The target is a type VI secretion system ImpA family N-terminal domain-containing protein from Gammaproteobacteria.

Target sequence: MAGNTERLLKTGGDPRALADFTALRGELNKLAHPARPDVDWVRVEQLCLALFRQNGVELQTAVDFTLARTHTVGLAGLCEGLELLAGLVCHQWRGLWPPQTHARVALLASV

Starting minibinder, the first template: QSLLARGMRLAVIRLQELARKGEVDMDVVQRELRKFRKRIERAERRRKRAKKEGDEEEAEDAQAQKKLLESMFNPLDSINSQ

Predicted structure:
């Protein structure tokens, strides 16, 4: 079912008001927790897909999806996520949230 | 800091675990690297063209796109050095 993700998804706006985004952040906050609780990667993936449907695709959730797919599927999952991100960057740049180029670079740039 | 850099670093760590188990097809990794290299080259050509035409906004967009594609490429390329 995920094989159509990059073709059917539209860019979306700010997801922060959506309950699924709060749940997504909650699950991923486990990565910073000192007790190192297990992350439910299938749930992370499902939340990302739900957000893509409700909100459209934005950069933060696309990165989270890529990470989750790498855990649930491995290399093939990483490749799917990278193709999604590349498609957003190369073909939908002007429609992406956040809207400022500097904010997008800051969000995605490595240290 | 950067969520993509952090997310990509974590994804590479997972992929390295899979590679140690023999579960990563390096031909697939090489194909993805080739795709990203072509995308980066295309963004650079677009940036140069925009500069020659005096289109500063287009040049800034192409530069940002190139940087973002590199942030995806560089972590994936690091698997080759393992």
């Amino acid at each position: 079912m995920a094989g159509n993700t990059e073709r059917l998804l539209k860019t979306g706006g700010d997801p922060r008001a959506l309950a699924d985004f709060t749940a997504l952040r909650g699950e991923l906050n486990k990565l910073a927790h000192p007790a190192r609780p297990d992350v439910d990667w299938v749930r992370v993936e499902q939340l990302c897909l739900a957000l893509f449907r409700q909100n459209g695709v934005e950069l933060q959730t696309a990165v989270d999806f890529t990470l989750a797919r790498t855990h649930t599927v491995g290399l093939a999952g990483l490749c799917e996520g990278l193709e999604l991100l590349a498609g957003l960057v190369c073909h939908q740049w002007r429609g992406l949230w956040p809207p400022q180029t500097h904010a997008r670079v800051a969000l995605l740039a490595s240290v | 800091q950067s969520l993509l850099a952090r997310g990509m670093r974590l994804a590479v760590i997972r992929l390295q675990e899979l590679a140690r188990k023999g579960e990563v097809d390096m031909d697939v990794v090489q194909r993805e690297l080739r795709k990203f290299r072509k995308r980066i080259e295309r963004a650079e050509r677009r940036r140069k063209r925009a500069k020659k035409e005096g289109d500063e906004e287009e040049a800034e967009d192409a530069q940002a796109q190139k940087k973002l594609l590199e942030s995806m490429f560089n972590p994936l390329d690091s698997i080759n050095s393992q």

Every structure and binding outcome here is a computed prediction, with no experimental measurement behind it.

## Mutant 1: Q1->E and L3->A

The binder's Q1 has no steady target contact, while L3, in helix 1, packs against target Q60. Is predicted binding preserved with Q1->E and L3->A?

Prediction: Preserved and improved, making this the template. E1 grazes target A109 and S110, and A3 grazes V63 and L107. Packing on Q60 seems dispensable, but such light contacts do not explain the gain.

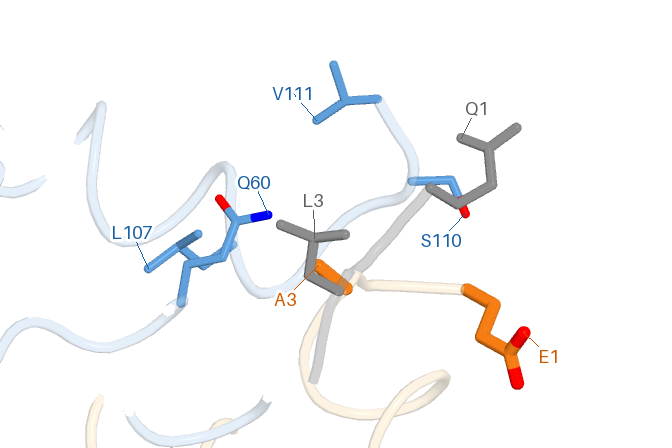
Q1->E and L3->A near target Q60, L107 and S110, with old side chains gray, new ones orange and target residues blue. These views use one predicted model apiece and draw its polar contacts as dashes; only those that persist from model to model count as bonds in the text.

## Mutant 2: A64->W and Q65->M

In binder helix 3, A64 rests on target W93, while Q65 contacts V89 and W93 and hydrogen-bonds to V89's backbone. Does the mutant's predicted binding retain, exceed or fall short of the template's level?

Prediction: It retains it, and the template stays. W64 extends to target T101 and V105, while M65 keeps the packing without the hydrogen bond. Gains and losses may cancel.

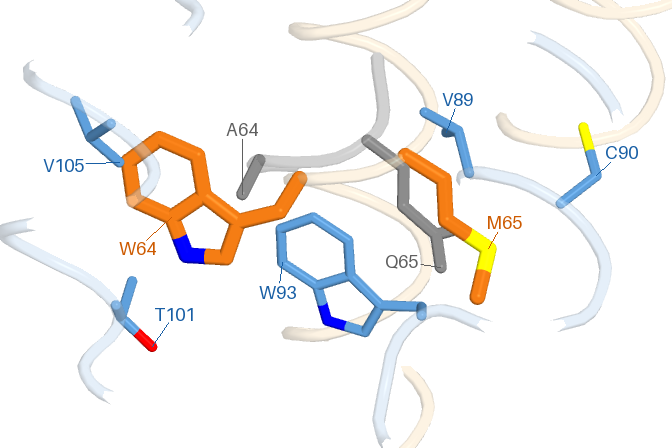
A64->W and Q65->M with target V89, W93, T101 and V105.

## Mutant 3: D25->Y and D61->N

Binder loop residue D25 brushes target L75. D61, in helix 3, packs against and hydrogen-bonds to target W93 and forms a salt bridge with R94. Is this pair a predicted gain in affinity?

Prediction: No, affinity drops sharply, and the template stands. The mutant cannot be placed reliably on the target. Neutral asparagine would forfeit the salt bridge, though the tyrosine could also be responsible.

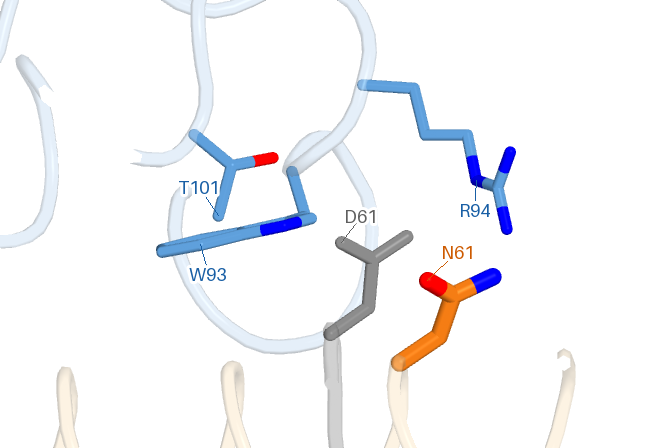
D61->N laid onto the template's pose, near target W93 and R94.

## Mutant 4: L15->M

The binder's L15, in helix 1, lies against target L75. Any predicted binding benefit from L15->M?

Prediction: No benefit, no harm, so L15 stays. M15 spreads across target T70, G74, L75 and L78, while binder K35 loses its salt bridge to target E83. Either flexible methionine or leucine seems to suit this largely nonpolar patch.

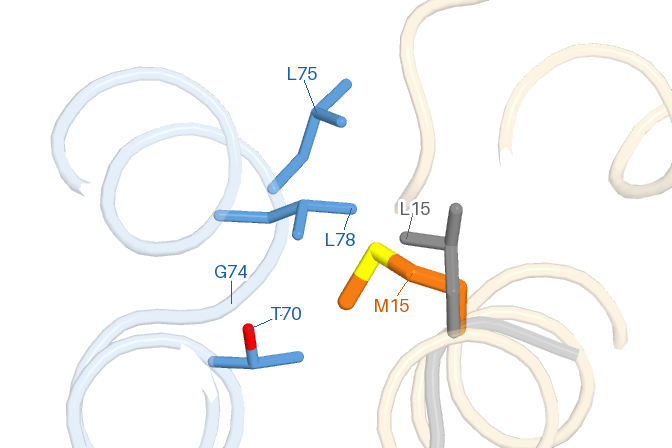
L15->M with target T70, G74, L75 and L78.

## Mutant 5: G7->A and E32->M

G7, in binder helix 1, skims target V63 and L67. E32, in helix 2, packs against target C79, close to the like-charged E83. Are these mutations predicted to strengthen or weaken binding?

Prediction: They strengthen it, and both join the template. A7 packs against target L67, and M32 against C79 and E83. Methionine probably relieves charge repulsion, and alanine favors a helix more than glycine does, but their contributions cannot be separated.

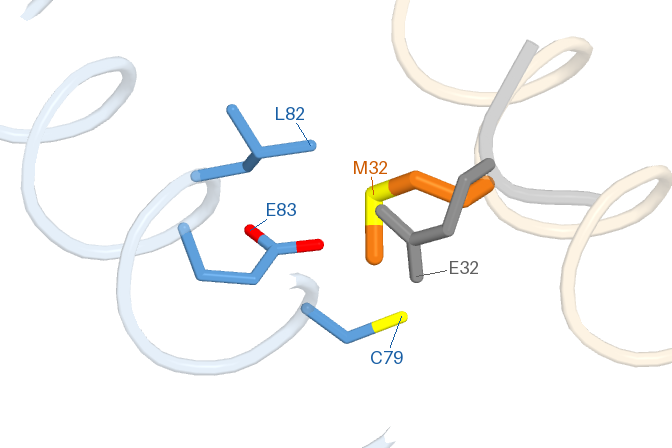
E32->M beside target C79, L82 and E83.

## Mutant 6: A7->V and L68->F

Binder A7 sits on target L67, and L68, in helix 3, meets target V89, W93 and L108. Would this mutant be expected to bind less well than the template?

Prediction: No, about as well, and neither mutation is kept. V7 adds target V63, while F68 trades W93 for L85. These nonpolar surfaces appear to accept the larger side chains without rewarding them.

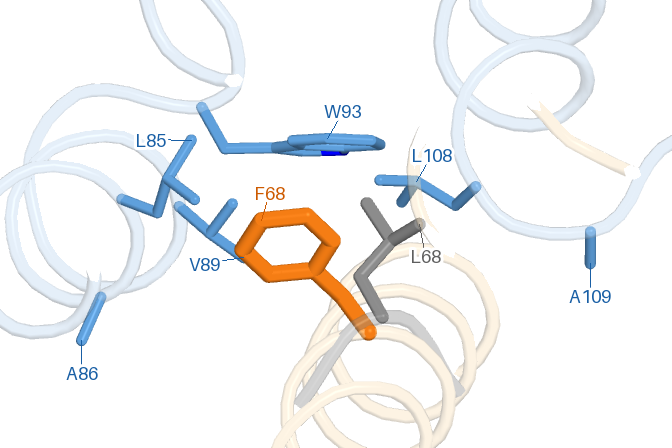
L68->F among target L85, V89, W93 and L108.

## Mutant 7: A7->Q

The methyl group of binder A7 rests against target L67. Does predicted binding survive A7->Q?

Prediction: It is reduced, so A7 stays. Q7 leaves target L67, packs against V63 and hydrogen-bonds to D64. That bond may not repay the cost of bringing a polar amide to a hydrophobic patch.

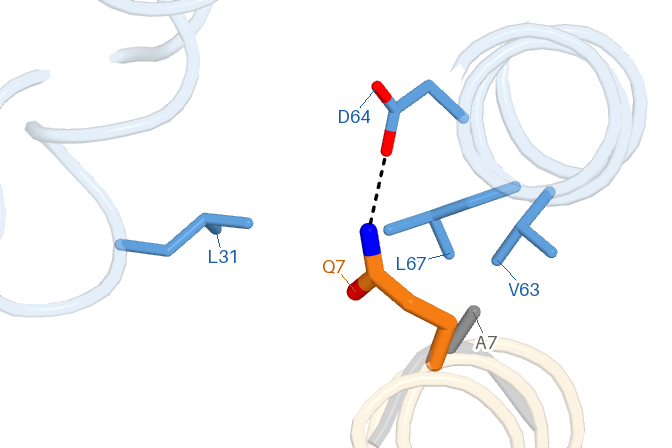
A7->Q near target V63, D64 and L67.

## Mutant 8: L68->A

Binder L68 packs against target V89, W93 and L108. With L68->A, does predicted binding match, exceed or fall short of the template's?

Prediction: It exceeds it, and A68 enters the template. Alanine keeps target V89 and L108 but releases W93. Binder L4 now hydrogen-bonds to the backbone of target L107, and binder S71 replaces S2 in bonding to L108's backbone. The smaller side chain may let the binder settle better, although the tolerance of phenylalanine in mutant 6 argues against simple crowding.

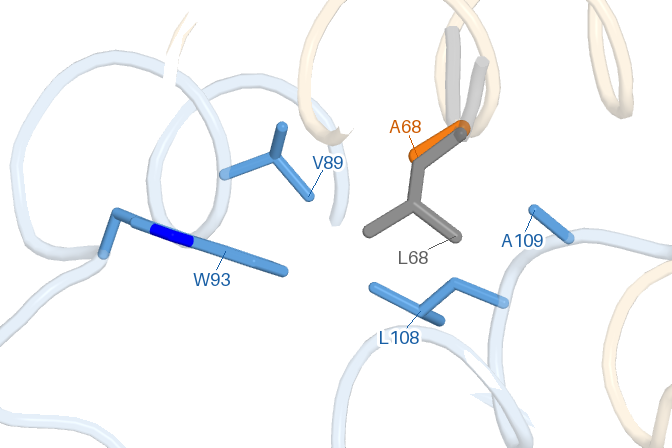
L68->A with target V89, W93 and L108.

## Mutant 9: A7->D

In the current template, binder A7 only lightly contacts target V63 and L67. Is A7->D a predicted gain-of-affinity mutation?

Prediction: No, it reduces affinity and is dropped. D7 presses against both residues, probably shielding its charge from water at a cost. Together with the glutamine result, this suggests that position 7 should be nonpolar.

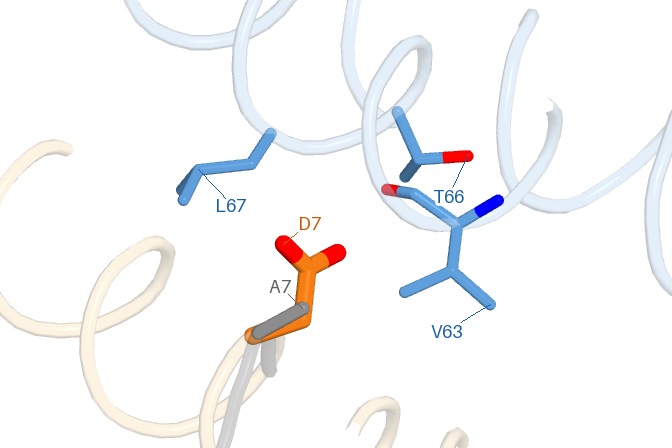
A7->D beside target V63, T66 and L67.

## Mutant 10: E58->I and L69->I

In binder helix 3, E58 forms a salt bridge with target R94, and L69 lies on target A86 and C90. Any predicted benefit from placing isoleucine at both?

Prediction: None. The pair is a severe liability and is discarded. No dependable binding pose emerges. I58 cannot form the salt bridge, and beta-branched I69 may fit poorly, so either could be the cause.

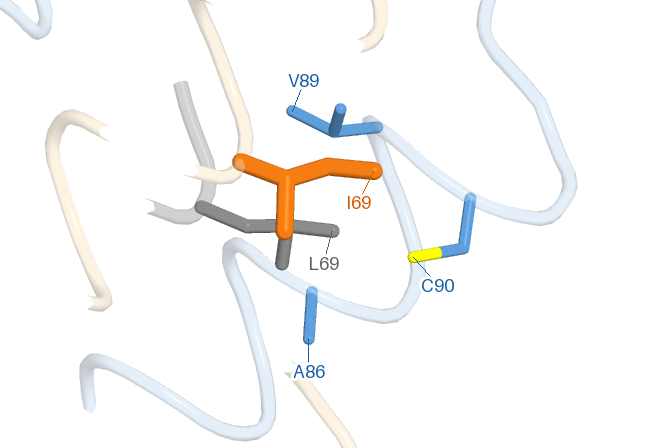
L69->I with target A86, V89 and C90.

## Mutant 11: A3->E

Binder A3 makes a backbone-to-backbone hydrogen bond with target L107. Is A3->E predicted to strengthen or weaken binding?

Prediction: Neither, and the template is unchanged. E3 keeps that bond, which needs no particular side chain, and packs against target Q60 and L107. Repulsion from nearby target D64 may offset the added contact.

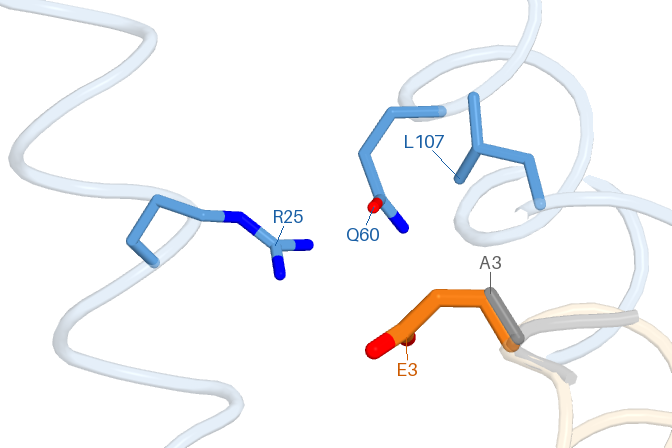
A3->E near target R25, Q60 and L107.

## Mutant 12: A5->G and A11->E

In binder helix 1, A5 grazes target S110 and A11 sits against target T70. Is the mutant expected to bind less well than the template?

Prediction: No, about as well, and both alanines stay. G5 still grazes S110, while E11 keeps T70 and also packs against and hydrogen-bonds to target H71. Binder A3 and L4 lose their backbone bonds to target L107, perhaps canceling that gain.

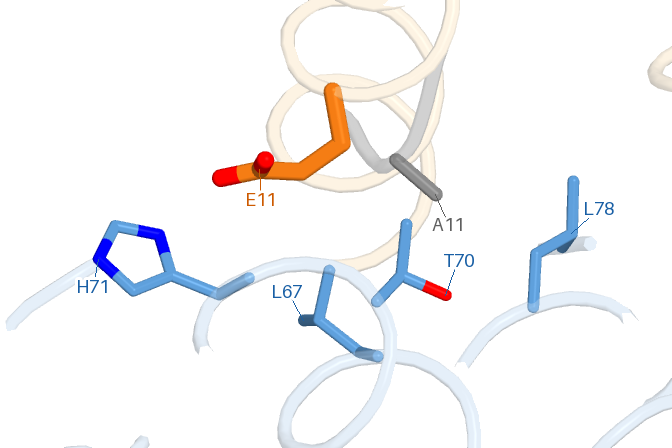
A11->E with target L67, T70 and H71.

## Mutant 13: K67->E

The binder's K67, in helix 3, makes only glancing contact with target A109. Is predicted binding preserved after K67->E?

Prediction: Yes, essentially preserved, with no change of template. E67 brushes target V105 and A109. Charge probably matters little at such a peripheral position.

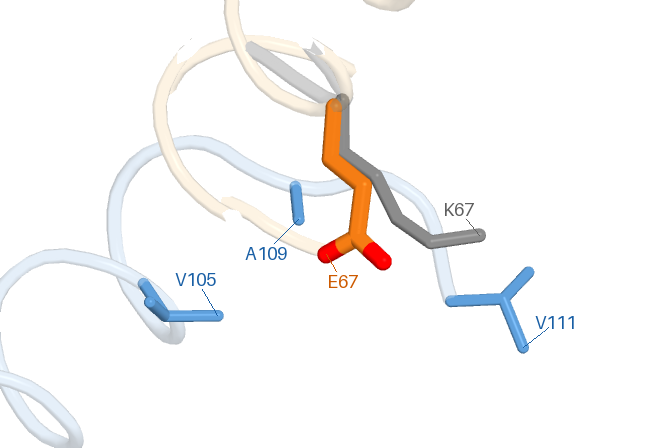
K67->E near target V105, A109 and V111.

## Mutant 14: V24->S

Binder V24, in the loop after helix 1, just reaches target L75. Does V24->S retain, exceed or fall short of the template's predicted binding?

Prediction: It falls far short, so V24 stays. S24 has no steady target contact. Binder L10 leaves target L67, and the backbone bonds to target L107 vanish, though mutant 12 tolerated losing those bonds. The contacts hardly explain so large a drop, and valine may instead support the binder's own fold.

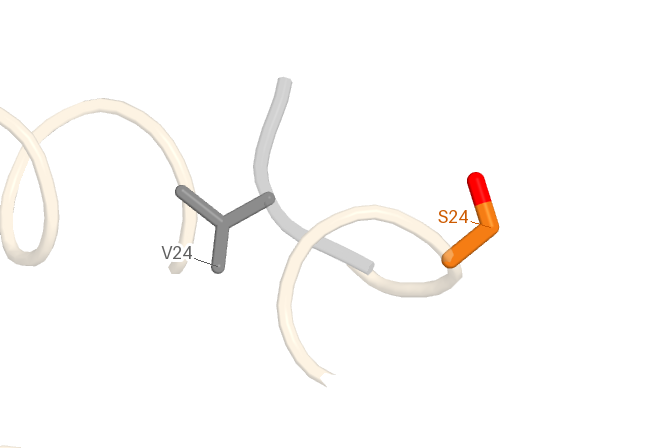
V24->S with the template laid onto the mutant's pose, where no target residue is close enough to be drawn.

## Mutant 15: L4->F and R14->V

In binder helix 1, L4 packs against target V63 and L108 and bonds to L107's backbone, while R14 lies along target T70 and H71. Do these mutations raise predicted affinity?

Prediction: No, they lower it, and the template holds. Both positions keep their partners, and F4 also reaches target L82 and L85, but binder D61 loses its hydrogen bond to target W93. The bulky ring may shift the binder, or valine may weaken the helix.

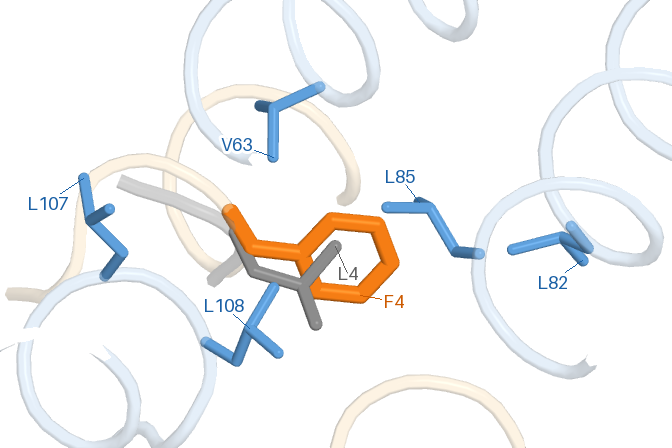
L4->F among target V63, L82, L85 and L108.

## Mutant 16: L4->T and A68->L

Binder L4 engages target V63, L107 and L108, and A68 touches target V89 and L108. Any predicted benefit from L4->T with A68->L?

Prediction: None. The pair is a liability and is left out. T4 gives up leucine's contacts and merely brushes target L31 and L67. L68 adds target W93, R104 and V105, while binder D61 loses its salt bridge to target R94. Threonine is probably too small and polar here, but undoing the favorable L68->A may also contribute.

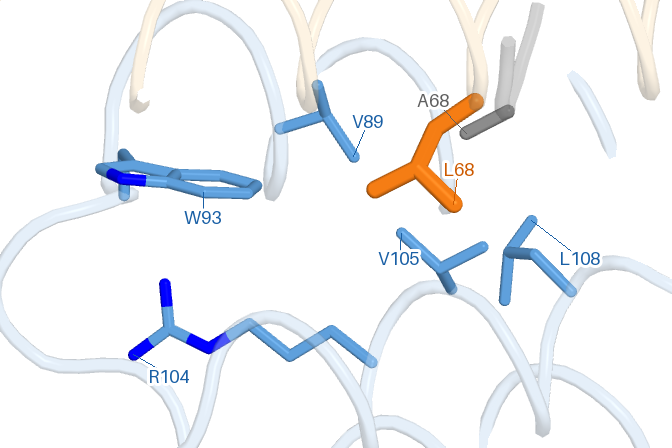
A68->L with target V89, W93, R104, V105 and L108.

## What the target wants

The best design is mutant 8, which carries Q1->E, L3->A, G7->A, E32->M and L68->A. It has a confidently modelled interface and is predicted to bind far better than the starting binder.

Final sequence: ESALARAMRLAVIRLQELARKGEVDMDVVQRMLRKFRKRIERAERRRKRAKKEGDEEEAEDAQAQKKALESMFNPLDSINSQ

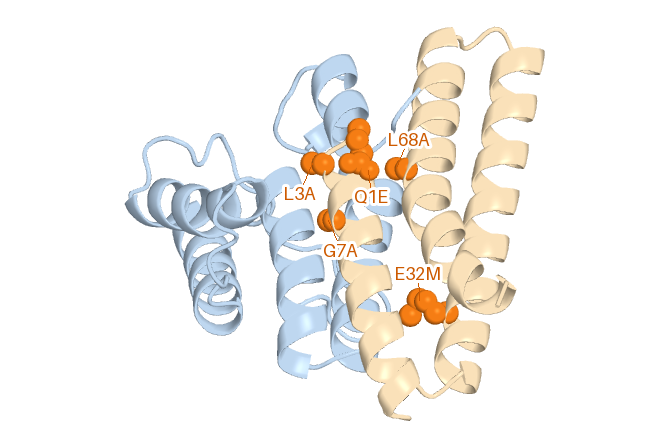
The final complex, with the target pale blue, the binder pale orange and side chains that differ from the start as orange spheres.

The predictions favor a mostly hydrophobic binder face. In helix 1, L4 covers target V63 and L108, M8 meets L82, L10 meets L67, and leucine or methionine at position 15 lies on L75 and L78. In helix 2, V28, V29, M32 and F36 cover the target from L75 to A86. In helix 3, A68, L69 and M72 meet target L82, L85, A86, V89, C90 and L108. Small nonpolar residues are favored at binder positions 7 and 68.

Around this face, the favored design pairs binder K35 and R39 with target E83, and binder E58 and D61 with target R94, although none of these is mutated alone. Binder positions 3 and 67 tolerate glutamate.

The predictions argue against polar residues at binder position 7, serine at 24 and, less certainly, replacing L4, neutralizing the acids facing target R94 or placing an acid beside target E83. Extra bulk and contact alone bring no predicted gain.